The target was a DUF7718 family protein from Natrialbaceae, possibly a single domain of it.

Target sequence: MTDELEPVWEDWTNGTTQPTARIQQRVYYDHPIVTEFCIQLEYNRAVHYDMDQPAFREVARFDHNIAPNRGHDIREEGLHMDLFPRTEHEKKVEDFPHVPLPYAPKWCRRFLEEQYEHYLGRFEQIAGVKRPERFYD

Starting nanobody, numbered sequentially along the chain: QVQLAESGGGLVQPGGSLRLSCSASGGISSIGFMGWYRQAPGKQRELVASITFFGLVTTNYADSVKGRFTISRDNVEKRVYLEMNNLKPEDTAVYYCNAFAVDGEYWGQGTQVTVSS

Predicted starting complex, target first:
Amino acid sequence: MTDELEPVWEDWTNGTTQPTARIQQRVYYDHPIVTEFCIQLEYNRAVHYDMDQPAFREVARFDHNIAPNRGHDIREEGLHMDLFPRTEHEKKVEDFPHVPLPYAPKWCRRFLEEQYEHYLGRFEQIAGVKRPERFYD
Amino acid sequence: QVQLAESGGGLVQPGGSLRLSCSASGGISSIGFMGWYRQAPGKQRELVASITFFGLVTTNYADSVKGRFTISRDNVEKRVYLEMNNLKPEDTAVYYCNAFAVDGEYWGQGTQVTVSS
């Protein structure tokens, strides 16, 4: 499942016909080396606007590329997570522990799965949107 | 050798309270998070609560336990606690301690929590 984008996690609110959020993952290897990854939490604005078609937007993203001019190499720079929407005061989260590259894609995915409510809330506040209430719990 | 030791499970009546504790020993690398999962017979294991062990302390709770359960930690002793209040029969499950370190994921053996009248 090398180049295919598929959600590895979805969040659903009762009464919706689409996921409200998802995590997508892409990981590339030149065995045994992880050469590139993108692990991204996304928000589906279609649920807020009651649209028929999904409208996913980035919320938070971890990425990595070992090529010198291709972006962030976590072996040299450590992990950081880009935040969206970007603001002048807040563009990314740093201060993650050192995560060895072989474990990094799984680690990043678990971080987003466990912390998603915080980052989705941030997106909603800045973008002026809101998920349906979870009163059905 | 990394080991997670759980304690605090047992039998309690509905509306009662329990406090689970878990300690990590044996040279765990930097811990990212610790938390609790549970599994009832015939169901998939589900997250109950988690807490970060780096940067800002943040917590996450399953919707079904919000307002009733509280997770807390002792970062020095590498220990995590789950205060469970107003327990319901639906909370009956084996509760597993989980630690997600930078070099791997670790699980305890589980502790049984039974809520029965």

All structures and changes in binding described here were predicted by computation, and none was confirmed by measurement.

The first variant carried F54L, in the binder's CDR2. The starting design, which served as the initial reference, could not be placed reliably on the target, so Phe54 had no known partners. In summary, F54L was a predicted setback. The leucine variant had no dependable pose either, leaving no contacts to explain the loss of the aromatic ring. Phe54 was kept.

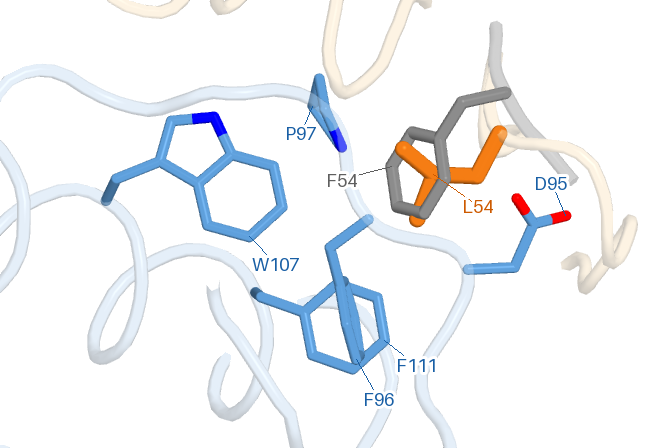
F54L is shown near target Asp95, Phe96, Pro97, Trp107 and Phe111, with the old side chain in gray, the new one in orange and target residues in blue. These views use one predicted model apiece and draw its polar contacts as dashes; the text follows the consensus of the predictions, so the two can differ.

The substitution F33M replaced a rigid ring in CDR1, whose partners were likewise unknown, with a flexible hydrophobic chain. Next to the reference, the F33M variant was predicted to bind about equally well. Its position on the target remained uncertain, so the tie said little about what this site preferred, and the reference was unchanged.

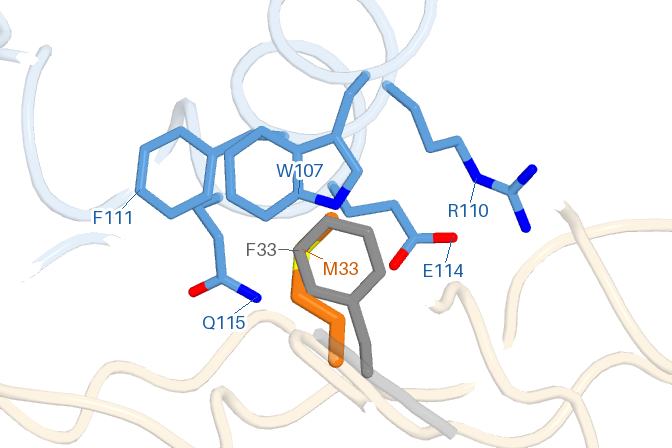
F33M is shown with target Trp107, Arg110, Phe111, Glu114 and Gln115.

In CDR3, F100V exchanged another phenylalanine without assignable contacts for a small, branched side chain. The change seemed to help predicted binding. The nanobody now took up a defined pose, with Val100 resting against Trp107 and Arg110 on a target helix. The phenyl ring had probably been too bulky in these surroundings, whereas valine supplied a nonpolar surface in less space. This variant became the reference.

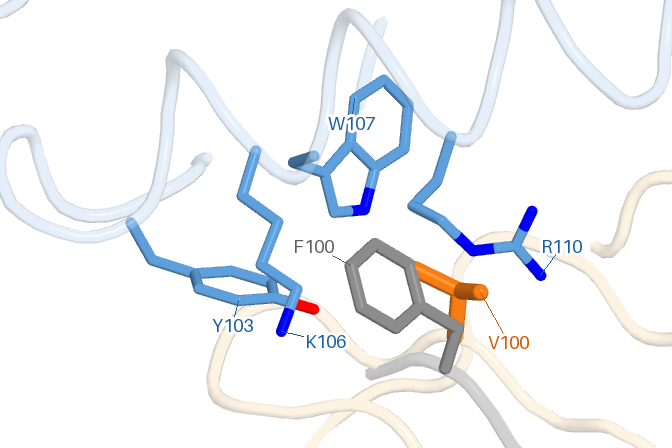
F100V is shown with target Tyr103, Lys106, Trp107 and Arg110.

The next substitution, L56T, fell on a CDR2 leucine that made no consistent contact with the target. It boosted predicted affinity. Thr56 only grazed the target's Asp95, too little to account for the gain, although a small polar residue may have suited the edge of an acidic loop better than a hydrophobic one. L56T was carried forward alongside F100V.

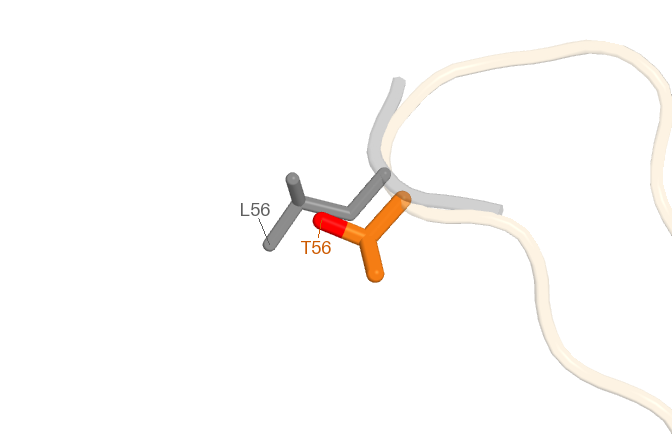
L56T is shown with no target residue close enough to be drawn.

V100L lengthened the binder's Val100, which in the new reference leaned on target Arg110. Against the target, this made for a far worse binder in the prediction. No reliable pose survived. As with the original phenylalanine, a larger side chain may have lacked room among the neighboring residues of this design. Valine stayed in the reference.

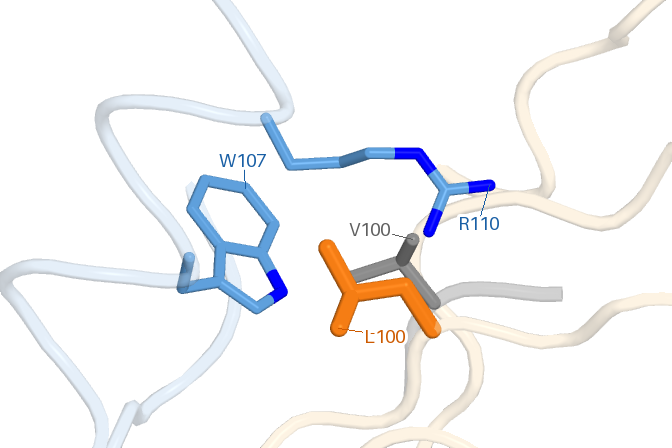
V100L is shown with target Trp107 and Arg110.

T59H put an imidazole ring in place of a CDR2 threonine that only brushed the target's Gln115. The computed result was a large setback, and the variant could no longer be positioned with confidence. The loss of so slight a contact did not explain this, though histidine might have disturbed the local shape of the binder. The substitution was dropped.

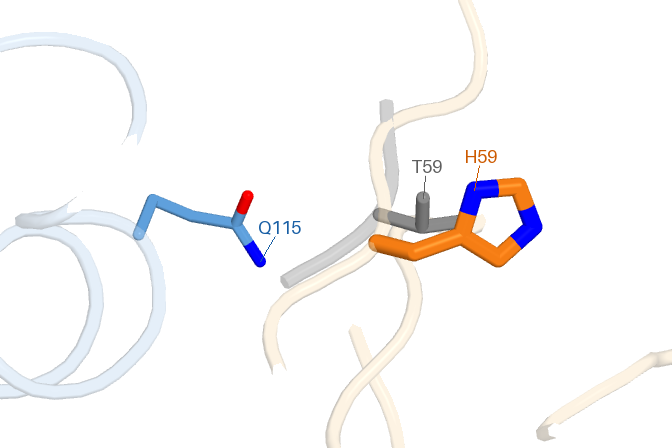
T59H is shown with target Gln115.

F33Y added a hydroxyl group to the binder's Phe33, which in the reference lay against target Trp107, Arg110, Phe111 and Glu114. Compared with the reference, the F33Y variant was expected to bind much worse. It had no trustworthy pose. A ring so closely surrounded probably had little space at its tip, and burying a hydroxyl without a hydrogen-bonding partner is costly. Phe33 was retained.

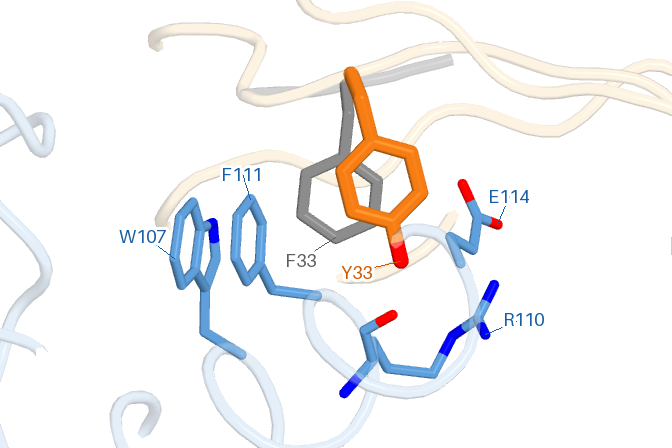
F33Y is shown laid onto the earlier design's pose, with target Trp107, Arg110, Phe111 and Glu114.

V102I added a methylene group to a CDR3 valine that sat against Pro97 and Val99 in a target loop. The change appeared to hurt modelled binding severely, and the defined pose disappeared. Isoleucine shares valine's hydrophobic, branched character, so size was the likely cause, with the loop leaving little room for a longer chain. The reference kept Val102.

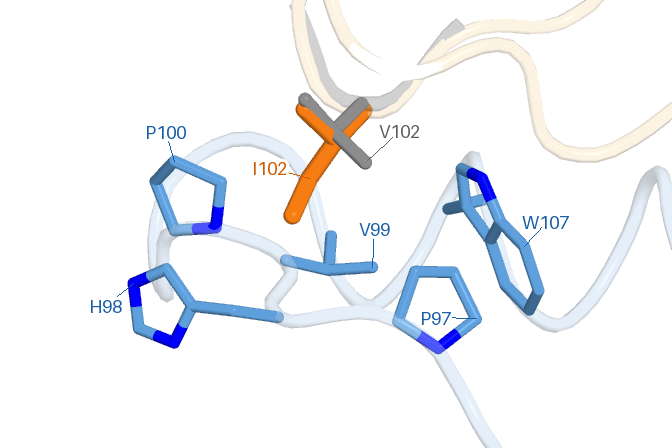
V102I is shown laid onto the earlier design's pose, with target Pro97, His98, Val99, Pro100 and Trp107.

E105N shortened and neutralized the binder's Glu105, a CDR3 residue that formed salt bridges with target Lys106 and Arg110 and also lay along the arginine. The substitution sharply compromised predicted affinity. No credible pose remained. Asparagine can form hydrogen bonds, but it probably lacked both the reach and the negative charge needed to hold this basic patch. It was not adopted.

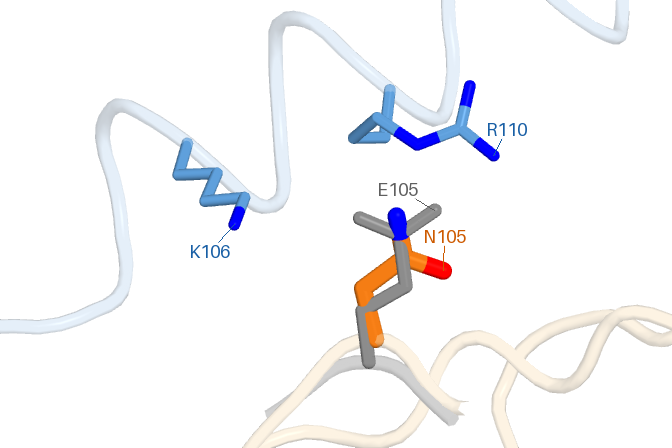
E105N is shown laid onto the earlier design's pose, with target Lys106 and Arg110.

F54I returned to the binder's Phe54, whose partners were now apparent. Its ring lay against Asp95, Phe96 and Pro97 of the target loop and against Trp107 and Phe111 of the helix. F54I made for a much poorer binder by computation, with no settled pose. Since leucine had also fallen short here, hydrophobicity alone seemed insufficient. A broad, flat ring was probably needed to span the proline and aromatic side chains, and Phe54 remained.

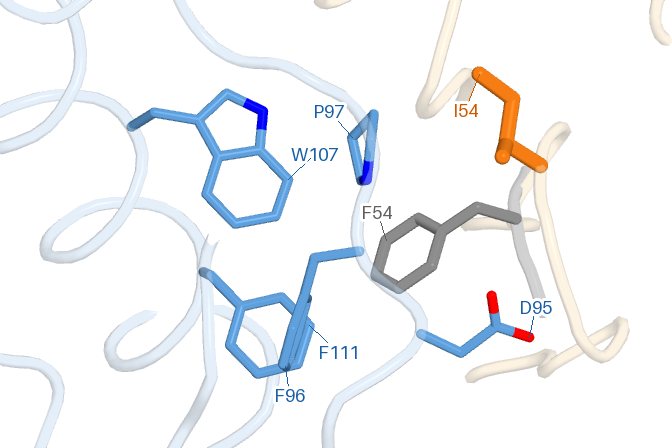
F54I is shown with target Asp95, Phe96, Pro97, Trp107 and Phe111.

V100A trimmed the binder's Val100, the residue resting on target Arg110, to a methyl group. The predicted outcome was a major setback. The variant lacked a reliable pose, probably because alanine left too little surface to meet the helix. With the rest of the binder as it stood, position 100 appeared to tolerate only a narrow range of sizes, and valine was kept.

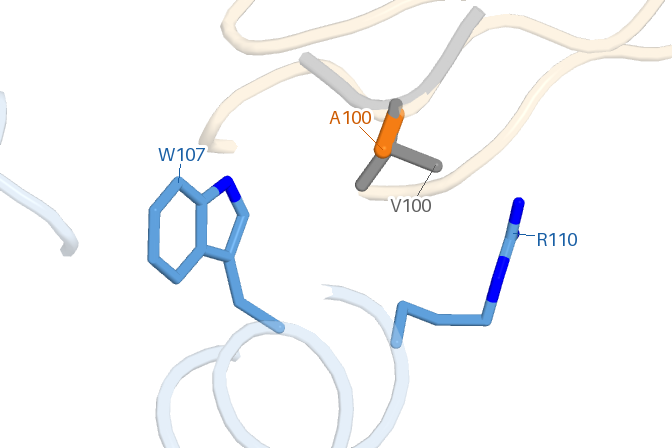
V100A is shown with target Trp107 and Arg110.

The next variant combined S50K and G55N in CDR2. Ser50 nestled against target Glu114 and formed hydrogen bonds with its backbone and with Gln115, while Gly55 made only glancing contact with target Asp95. Relative to the reference, this variant was predicted to bind far worse. It could not be placed with any certainty. Lysine might have been too long for the serine's niche despite the nearby acid, or asparagine might have strained a turn that relied on glycine. The two effects could not be separated, and neither substitution was kept.

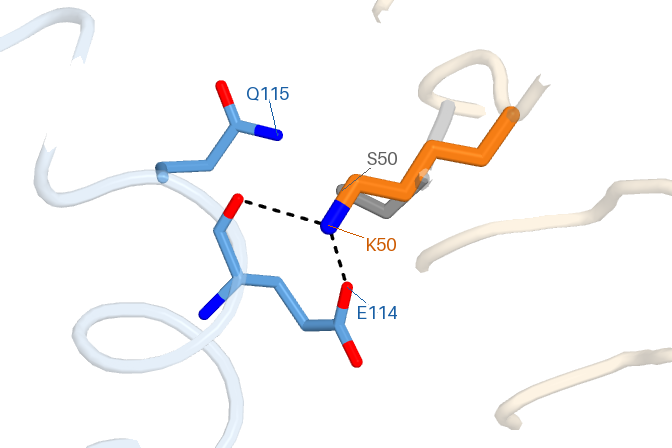
S50K is shown with target Glu114 and Gln115.

E105G removed the side chain with which the binder's Glu105 paired with target Lys106 and Arg110. This change seemed to do great harm to predicted binding, and the pose again became uncertain. Glycine could also have loosened CDR3, but the similar result with asparagine pointed to the missing carboxylate as the shared cause. Glu105 stayed.

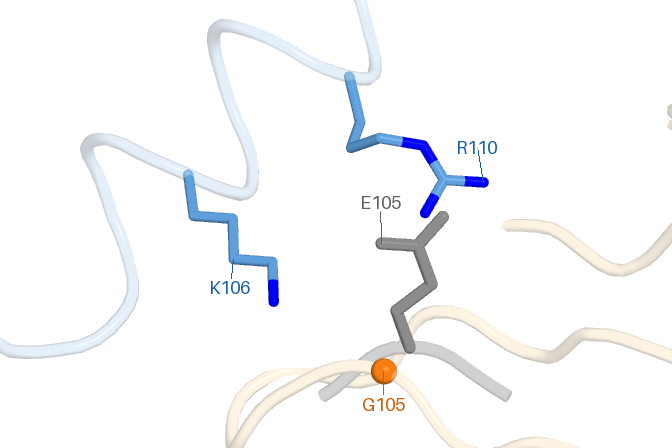
E105G is shown with target Lys106 and Arg110.

F33L was then paired with T59H. In the reference, Phe33 contacted target Trp107, Arg110, Phe111 and Glu114, and Thr59 lightly touched target Gln115. Together the substitutions compromised computed affinity. A pose was still obtained, in which Leu33 met target Phe111 and Gln115 while His59 had no lasting partner. The binder's Leu47 gained contact with target Tyr116, and its Asp63 lost a salt bridge to target Arg134. Because T59H alone had fared far worse, histidine was the likelier liability, and leucine may have softened its effect. The pair was set aside.

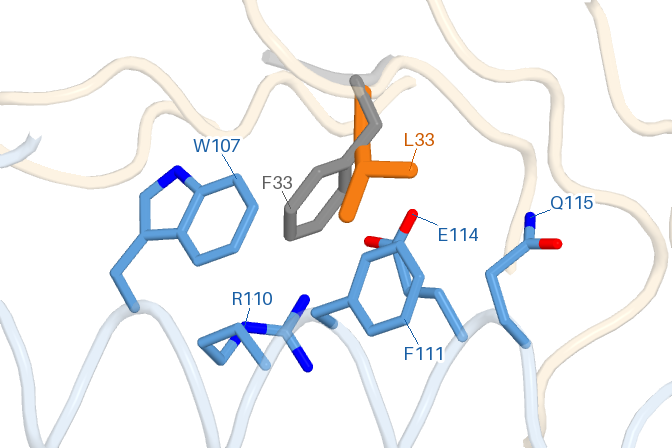
F33L is shown with target Trp107, Arg110, Phe111, Glu114 and Gln115.

Another variant joined F33L with V100L. The outgoing residues shared a partner, since Val100 rested on target Arg110 and Phe33 touched that same arginine along with Trp107, Phe111 and Glu114. Against the target, the pair made for a far better binder in the prediction. Leu33 lay against target Phe111, Glu114 and Gln115, and Leu100 now covered Trp107, Arg110 and Phe111, all formerly partners of the ring at position 33.

Elsewhere, the binder's Thr58 reached target His118, and its Asn60 gained a hydrogen bond to the backbone of target Glu117. These gains came at some cost, as the binder's Phe54 lost contact with Trp107, its Asn98 lost a hydrogen bond to Arg110, and its Glu105 came close to the like-charged Glu114 of the target. V100L alone had been strongly unfavorable, so its effect depended on position 33. Most plausibly, the two side chains competed for the same space, and shrinking one made room for the other to grow. F33L was never tested alone, so its separate contribution was unknown. Both substitutions entered the reference.

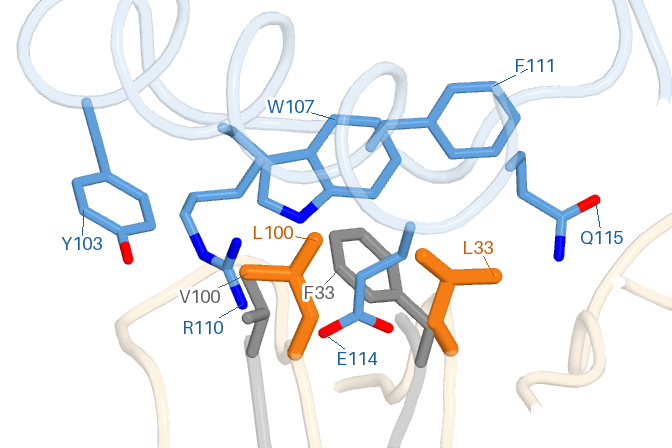
F33L and V100L are shown with target Tyr103, Trp107, Arg110, Phe111, Glu114 and Gln115.

V102A and D103N were introduced together in CDR3. The binder's Val102 now lay against target Pro97, His98 and Val99, and its Asp103 just reached the target's Tyr103. In summary, the pair was predicted to be about neutral. Ala102 retained contact only with Val99, Asn103 still skimmed the tyrosine, and the binder's Asn60 lost its hydrogen bond to the backbone of target Glu117. Position 102 seemed to accept shrinking more readily than growth, although the background had changed since V102I and D103N could have masked a loss. The reference was left as it was.

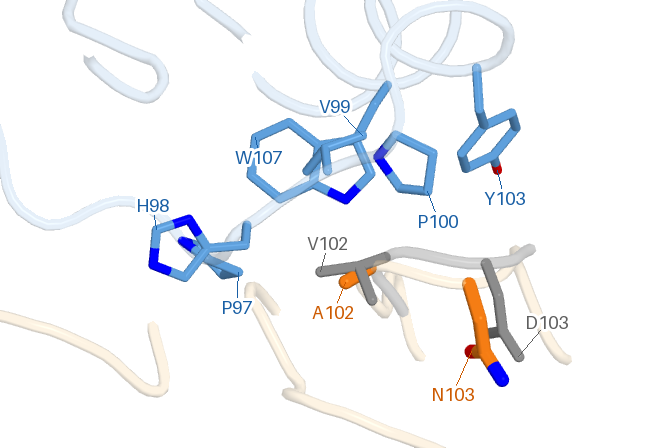
V102A and D103N are shown with target Pro97, His98, Val99, Pro100, Tyr103 and Trp107.

The best design overall therefore carried F33L, L56T and F100L, the last reached by way of valine. It was predicted to bind far better than the starting nanobody, although its modelled interface was only moderately certain.

Final sequence: QVQLAESGGGLVQPGGSLRLSCSASGGISSIGLMGWYRQAPGKQRELVASITFFGTVTTNYADSVKGRFTISRDNVEKRVYLEMNNLKPEDTAVYYCNALAVDGEYWGQGTQVTVSS

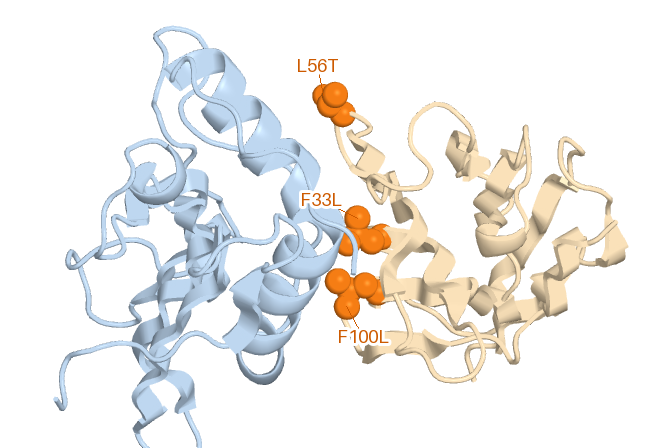
The whole final complex is shown with the target in pale blue, the binder in pale orange and the side chains that differ from the start as orange spheres.

For this target, the predictions favored close nonpolar packing around its Trp107, Arg110 and Phe111. Binder positions 33 and 100 were best chosen together, with leucine at both ranking highest and phenylalanine at 33 suiting only valine among the residues tried at 100. The target's Asp95 to Val99 loop called for an aromatic ring at binder position 54 and a small hydrophobic residue at 102, while an acidic side chain at 105 paired with target Arg110. Threonine was preferred over leucine at 56 and over histidine at 59.

Around target Glu114, Gln115 and Glu117, the model relied on hydrogen bonds from the binder's Tyr37, Ser50, Thr58 and Asn60, although none of these was varied on its own. The predictions argued against tyrosine at 33, alanine at 100 or isoleucine at 102, all tested with Phe33 in the reference, and against an aliphatic residue at 54 or loss of the charge at 105. Above all, they disfavored adding bulk at this closely packed site without making room for it nearby.